Designing a minibinder for a uracil-DNA glycosylase-like domain

The target is a bacterial uracil-DNA glycosylase-like domain-containing protein.

Target sequence: MALRDVLTSRPKILFVGINPGLRSEALGHHFAGPGNPFWRLLHAAHLVPEPLTYAEDGRLPEFGMAMTNLCPRATRSASELGRDELEDGRRVLDRKIGRLRPELVVFVGLTLYRAFFGKSRIGAPGPGLKPDRIHGARVFVLPNPSGLNASFPGFADKLRWFKRLGTSLSDIAKG

Starting binder sequence: SEKEKKFEKDLDDFELAHGIEVLPGDSYEIVLAKLKRVLANPKYSGNKDIQDFIKKAEDFIKSLK

A model of the two together, with the target as the first chain:
């Protein structure tokens, strides 16, 4: 089953991944890879009021959240995505953000953020709230939840930034 | 330098492909150390792509000296 975006109009958060893995596409659910901590992190950071499994990704709109990917094609590894495909994905995502008008775009990965904006590692800060805007939406960057993440290898390392997402979302709502 | 620009591009591609991330302030030596720590985890110790990139990083760092 092809992986579909989980969309709602004017979401508080639009989560953006790079592209689906093969398991996520086969199951039709986002972040469904074995051992992927995304859903556990979301609940542990109090971003959702109850634990969700990957099979419940369709419930994100209940919490004002949406989810998409830069590139729709499922692959074993993001290295299979070509330069033109990434650029096409960037253009499509930009238009999608303009239509949905999220309050906050959350890139799930530092390198994804850099790829979207054409930034080098040296010129881009780490995770957190960014000065960038996309059709007026604010931008936040999470560490990639992958167990291979060399800078954020543990659950607690990633959880700190998921909690900071919650703080930033609260601050944006007040101001 | 051109060597540094190429290595940075290769690093970005590698990070994107594997969800391996390094920080903007990391020196090349710190980047190498982080990759070796990932490989030291028994779960990933046989990962050929990481092994190959560590070799590339080692060669690159040597070329700067």

All structures here are computed, and the effect of each substitution is inferred from a predicted interface rather than measured.

1. The first variant combines K9M, L16F and L23F, and it underperforms the starting design in silico by a wide margin. In the starting binder, K9 lies near the like-charged target R83, L16 rests against target I18 and T111, and L23 against target S151 and F152. The variant cannot be placed reliably on the target. The larger rings may crowd their sites, but no single substitution can be blamed.

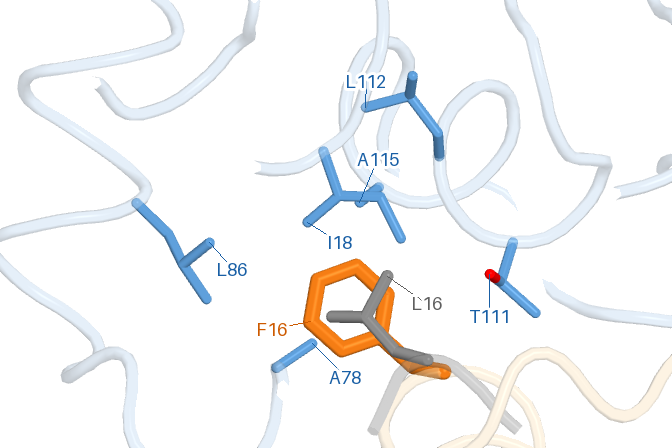
L16F near target I18, A78 and T111, with the old side chain gray, the new one orange and the target's residues blue. Here and below, any dashes link polar atoms that lie close in one sampled model; the text follows the consensus of the predictions, so the two can differ.

2. V22F, in the binder loop after helix 1, is predicted to improve binding. The valine only grazes target L110, R114, R121 and S151, whereas the phenylalanine settles against target A150. The longer, flat side chain probably covers nonpolar surface beyond valine's reach. This variant becomes the running best.

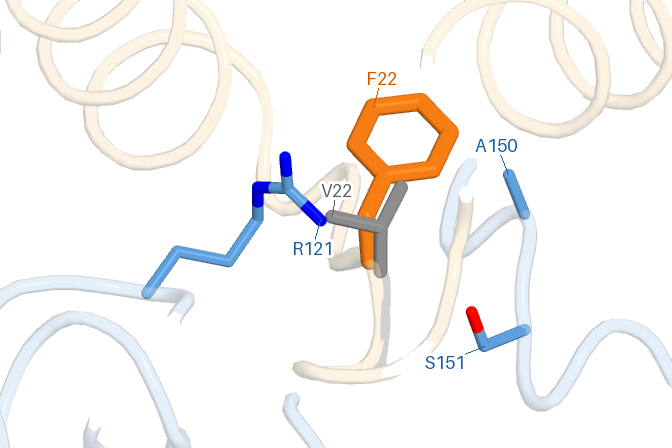
V22F with target R121, A150 and S151.

3. P24F, in the same loop, is predicted to be very harmful. Proline fits against target I122, A124 and P125, and phenylalanine keeps I122 and P125 but loses A124. Elsewhere, binder D12 loses its salt bridge to target R114, which now hydrogen-bonds to the backbone of binder F22. Proline restricts backbone rotation, so its removal may unsettle the loop.

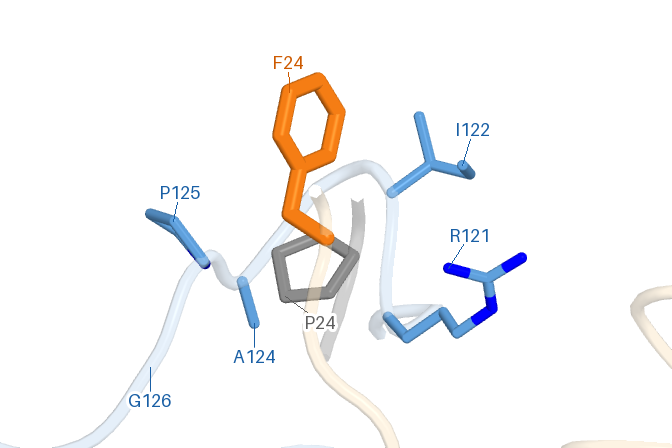
P24F beside target I122, A124 and P125.

4. Together, L16K, I20S and V31I outperform the running best in silico. In helix 1, position 16 shifts from target I18 and T111 to A78 and S79. In the loop, S20 exchanges isoleucine's packing on target L148 for hydrogen bonds to the backbone of L148 and A150. I31, in helix 2, merely brushes target R121. The backbone of binder H18 also gains a hydrogen bond to target S146, and the K9 charge no longer lies near target R83. The credit cannot be divided from this variant alone, and all three substitutions carry forward.

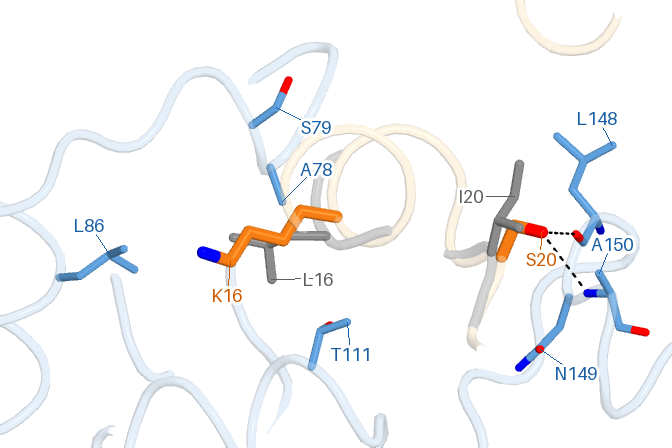
L16K and I20S with target A78, S79, L148 and A150.

5. E21A is predicted to diminish binding sharply. The loop glutamate nestles among target G109, L110, N144 and N149, hydrogen-bonding to N149 and to the backbone of L110, T111 and N144. Alanine retains only contact with L110 and a backbone hydrogen bond to target S151. A carboxylate is well suited to accepting hydrogen bonds from backbone NH groups, so the substitution probably removes an anchor.

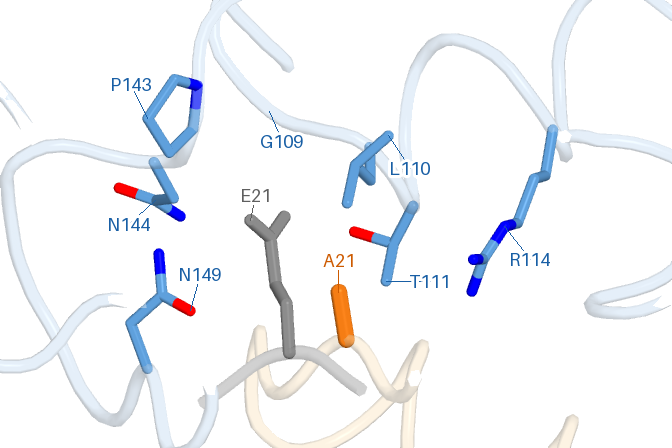
E21A among target G109, L110, T111 and N144.

6. With S20Y and Y28R, the variant falls far short of the running best in silico. Tyrosine 20 leans on target L148 but gives up serine's hydrogen bonds to the target backbone. Position 28, in helix 2, goes from a marginal contact with target R121 to no consistent contact. The lost bonds are a plausible cause, although Y28R may contribute.

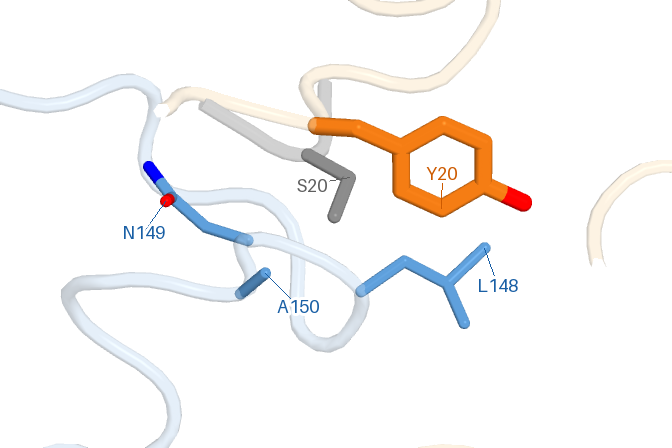
S20Y beside target L148, N149 and A150.

7. E21N is predicted to impair binding severely. The glutamate's network around target L110, T111 and N144 gives way to a complex with no dependable arrangement. Asparagine can form hydrogen bonds, but it is shorter and neutral. Polarity alone therefore seems insufficient at this site.

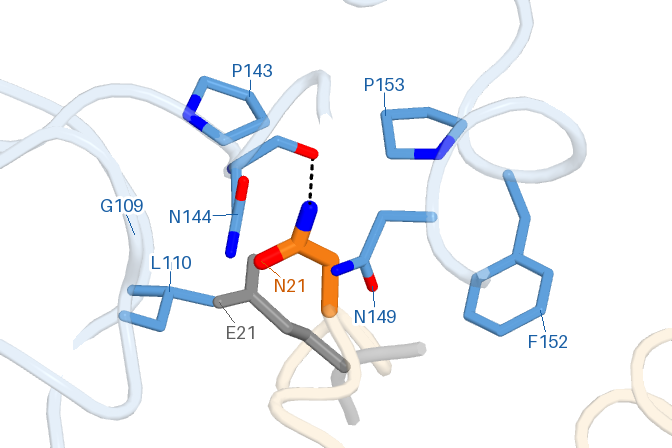
E21N with target G109, L110, N144 and N149.

8. The pair D26N and Y44P is predicted to be very harmful. Binder D26 had offered a backbone hydrogen bond to target R121, while Y44, in a later loop, lay against target G147 and L148 and hydrogen-bonded to the G147 backbone. Neither replacement keeps a steady contact, and binder L23 also leaves target F152. Proline lacks tyrosine's reach and hydroxyl, but either substitution could be responsible.

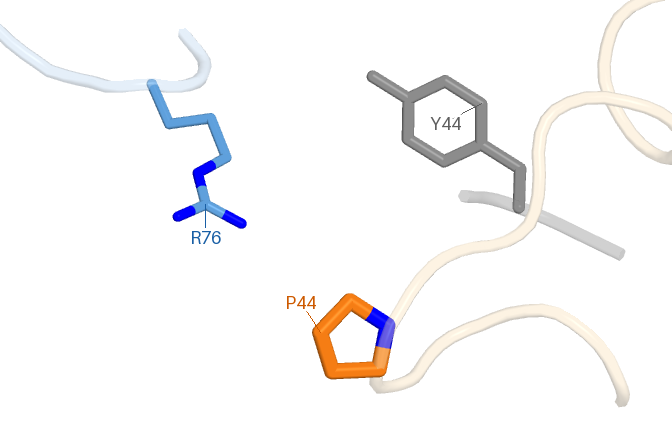
Y44P near target R76, with the old binder laid onto the new pose.

9. A17K, in helix 1, underperforms heavily in silico. Alanine just touches target S77 and S79, and with lysine there is no reliable placement of the binder. Such light contacts do not explain the result, though a long, positive side chain may be hard to accommodate here.

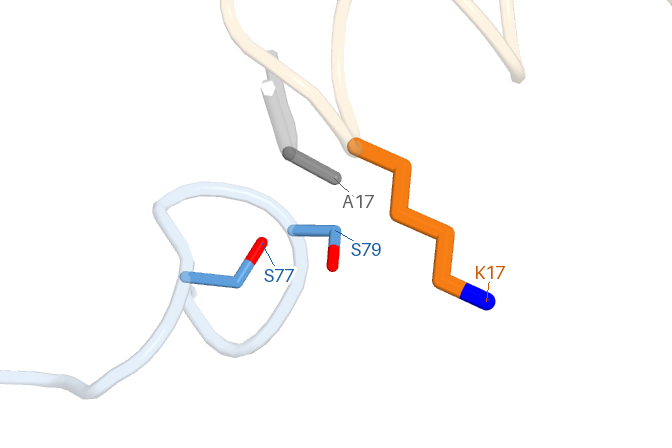
A17K beside target S77 and S79.

10. Combining E21A with Y44F is predicted to diminish binding greatly. Alanine again forfeits the hydrogen bonds to the backbone of target L110, T111 and N144. F44 still covers target G147 and L148 but has no hydroxyl to bond with G147. Since E21A alone produces a large predicted loss, this variant says little about Y44F.

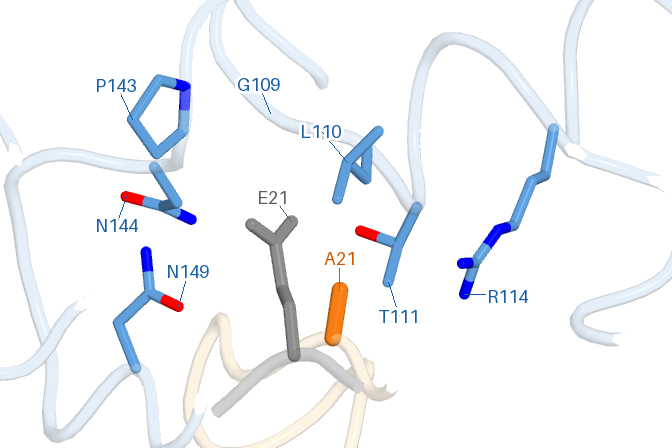
E21A with target L110, T111, R114 and N144.

11. The substitutions E15K, E21K and P24Y are predicted to impair binding badly. Binder E15, in helix 1, had packed against target T111 and formed a salt bridge with R114, E21 had filled its polar pocket, and P24 had met target I122, A124 and P125. No credible complex emerges. The lysines would put positive charge beside an arginine and in a site suited to a carboxylate, but the effects cannot be separated.

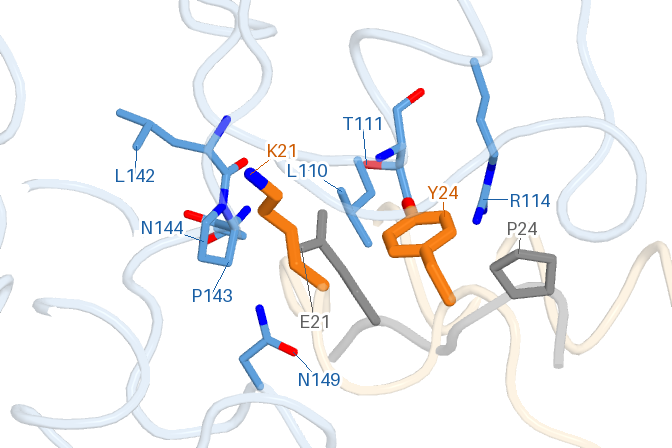
E21K and P24Y with target L110, T111, R114 and N144, the variant laid onto the earlier design's pose.

12. A variant carrying L23V, P24E and I31T underperforms by a large margin in silico, and its position on the target is uncertain. Previously, L23 lay against target F152, P24 against target I122, A124 and P125, and I31 hardly reached the target. Shortening the leucine and putting a charge in place of proline could both disturb nonpolar packing, though neither is tested alone.

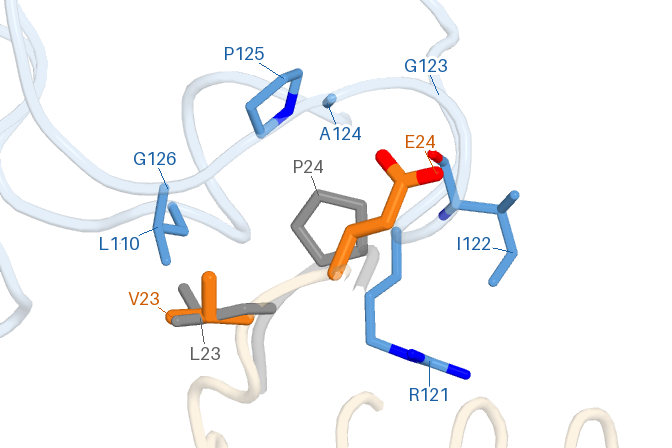
P24E and L23V with target L110, R121, I122 and P125.

13. L11V with K34R is predicted to be strongly harmful. L11, in helix 1, had rested on target R121. K34, in helix 2, had lain along target A150 and S151 and hydrogen-bonded to S151. The variant has no trustworthy pose. Both substitutions preserve chemical class while changing shape, which suggests that at least one of these positions needs a close fit.

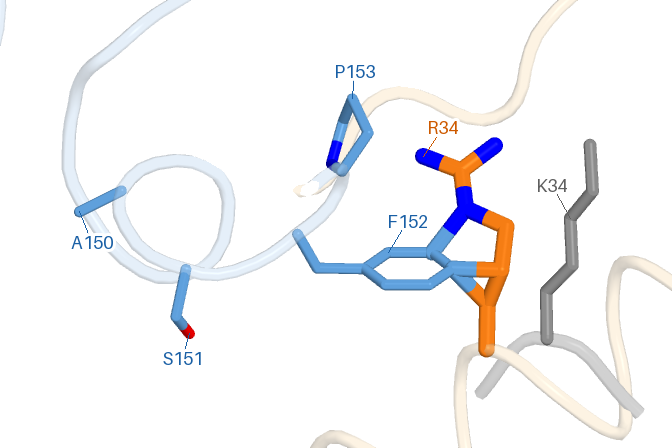
K34R beside target A150, S151 and F152.

14. F22Y is predicted to be harmless, performing about as well as the running best. Tyrosine meets target A150 just as phenylalanine does, although binder S20 loses its hydrogen bond to the A150 backbone. The shared ring appears to be what matters, with no evident benefit from the hydroxyl. F22 stays.

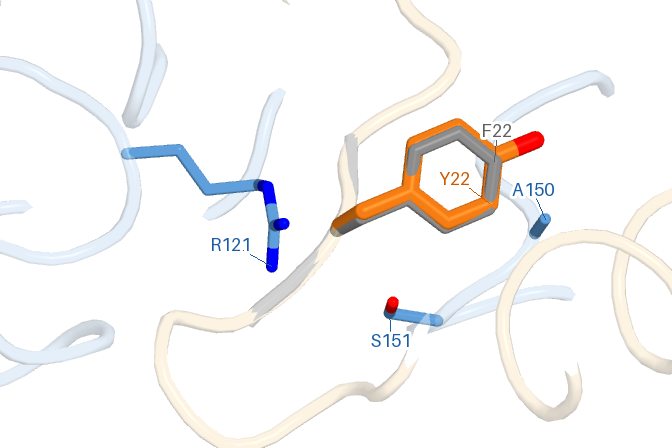
F22Y with target R121, A150 and S151.

15. A17S and L23D together are predicted to diminish binding drastically. A17 had only skimmed target S77 and S79, whereas L23 packed against target F152 and made a backbone hydrogen bond to target R121. The new complex is too uncertain to read. Aspartate is a poor partner for an aromatic surface, but a contribution from A17S cannot be excluded.

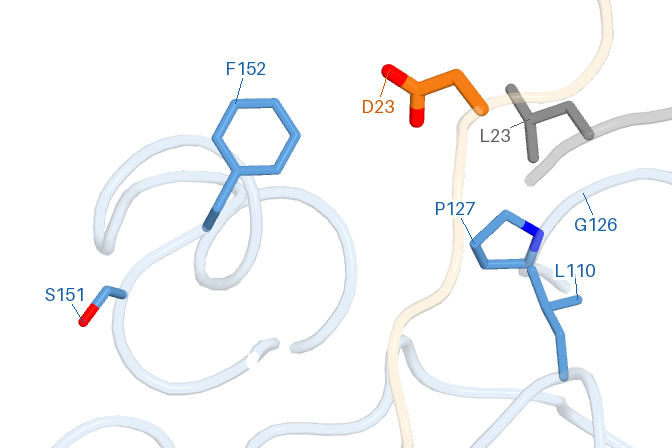
L23D near target L110, S151 and F152.

16. S20I, which restores the starting residue, underperforms the running best in silico. Isoleucine packs against target L148 again but cannot make serine's hydrogen bonds to the L148 and A150 backbone. New contacts from binder K16 to target T111 and binder L23 to target S151 do not compensate. This isolates a benefit of S20 and suggests that a small hydrogen-bonding residue suits this spot better than a bulky one.

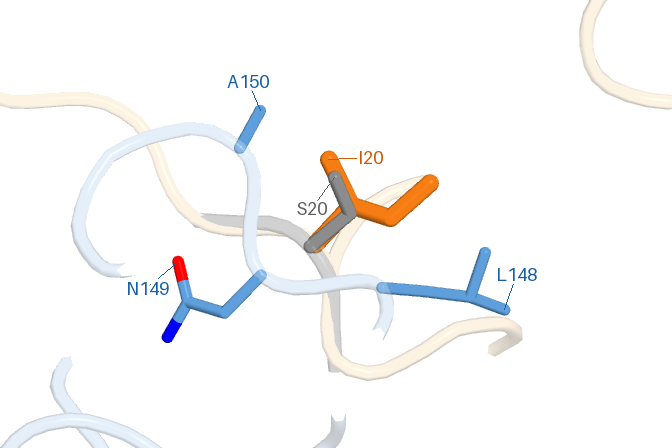
S20I beside target L148, N149 and A150.

17. Introducing E15Q and E21Q is predicted to impair binding greatly, and no convincing pose results. Glutamine has about the same reach as glutamate but no charge. It cannot reproduce the salt bridge from E15 to target R114, and it should be a weaker hydrogen-bond acceptor for the target backbone around E21. Charge probably matters at one or both positions.

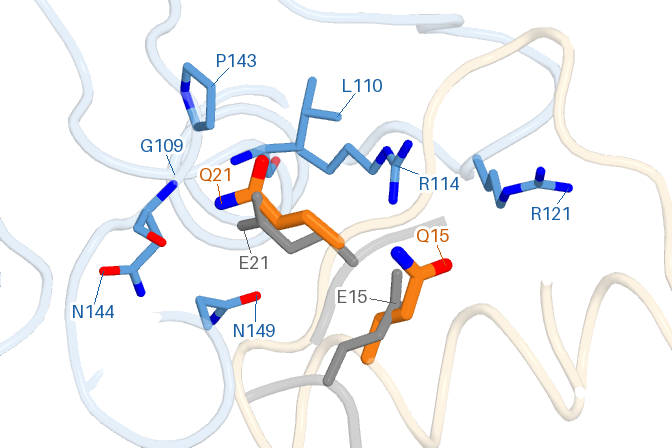
E21Q and E15Q with target L110, R114 and N144.

18. D12N with I50F is predicted to boost binding. In helix 1, N12 gives up the salt bridge to target R114 and only lightly touches T111 and R114. In helix 3, F50 packs against target L148, which isoleucine scarcely reached. Binder K16 also gains contact with target T111. The added nonpolar packing is a plausible explanation, but neither substitution is isolated. Both enter the running best.

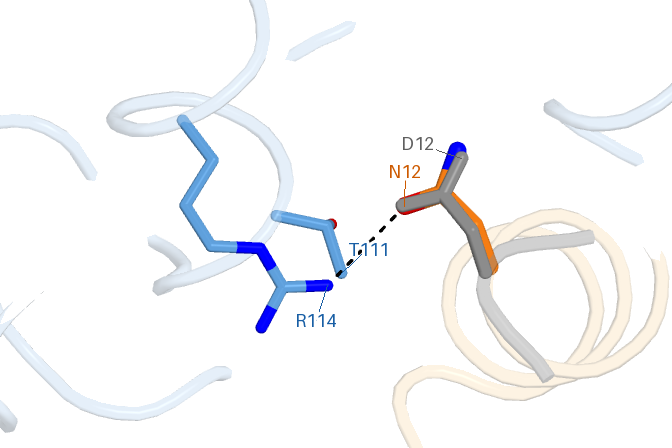
D12N beside target T111 and R114.

19. F22I is predicted to be very harmful. Phenylalanine had covered target A150, and the isoleucine variant finds no dependable pose. Alongside the valine and tyrosine results, this suggests that an aromatic ring serves better here than a side chain that branches next to the backbone.

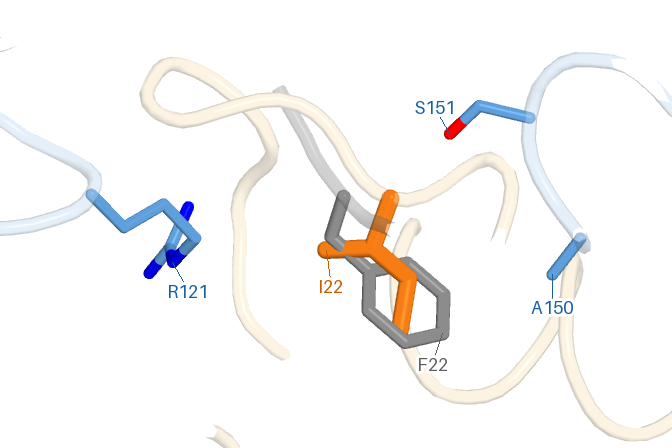
F22I with target R121, A150 and S151, the variant laid onto the earlier design's pose.

The overall best is variant 18, which carries D12N, L16K, I20S, V22F, V31I and I50F. It far outperforms the starting design in silico, and its interface is predicted with confidence.

Final binder sequence: SEKEKKFEKDLNDFEKAHGSEFLPGDSYEIILAKLKRVLANPKYSGNKDFQDFIKKAEDFIKSLK

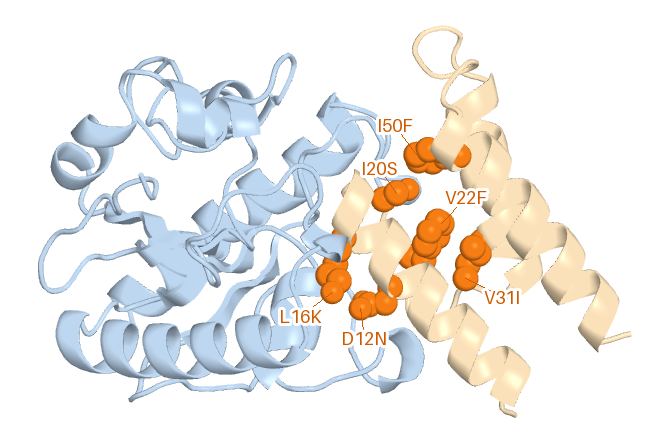
The final complex, with the target pale blue, the binder pale orange and the side chains that differ from the start as orange spheres.

The predictions favor a binder whose loop at positions 20 to 24 carries the center of the interface. Position 21 calls for glutamate, hydrogen-bonded to the backbone of target L110, T111 and N144. Position 20 suits serine, which bonds to the backbone of target L148 and A150, and position 22 suits phenylalanine or tyrosine against target A150. Proline is favored at 24, against target I122 and P125.

Evidence for the supporting positions comes from combined substitutions and is less certain. It favors keeping binder L23 on target F152, E15 paired with target R114, L11 on target R121, K16 along target A78 and S79, K34 at target S151, and the aromatic Y44 and F50 around target L148. The salt bridge from binder position 12 appears dispensable. The predictions argue against shortening or neutralizing E21, adding bulk at 20 or 24, placing isoleucine at 22, and introducing lysine at 17.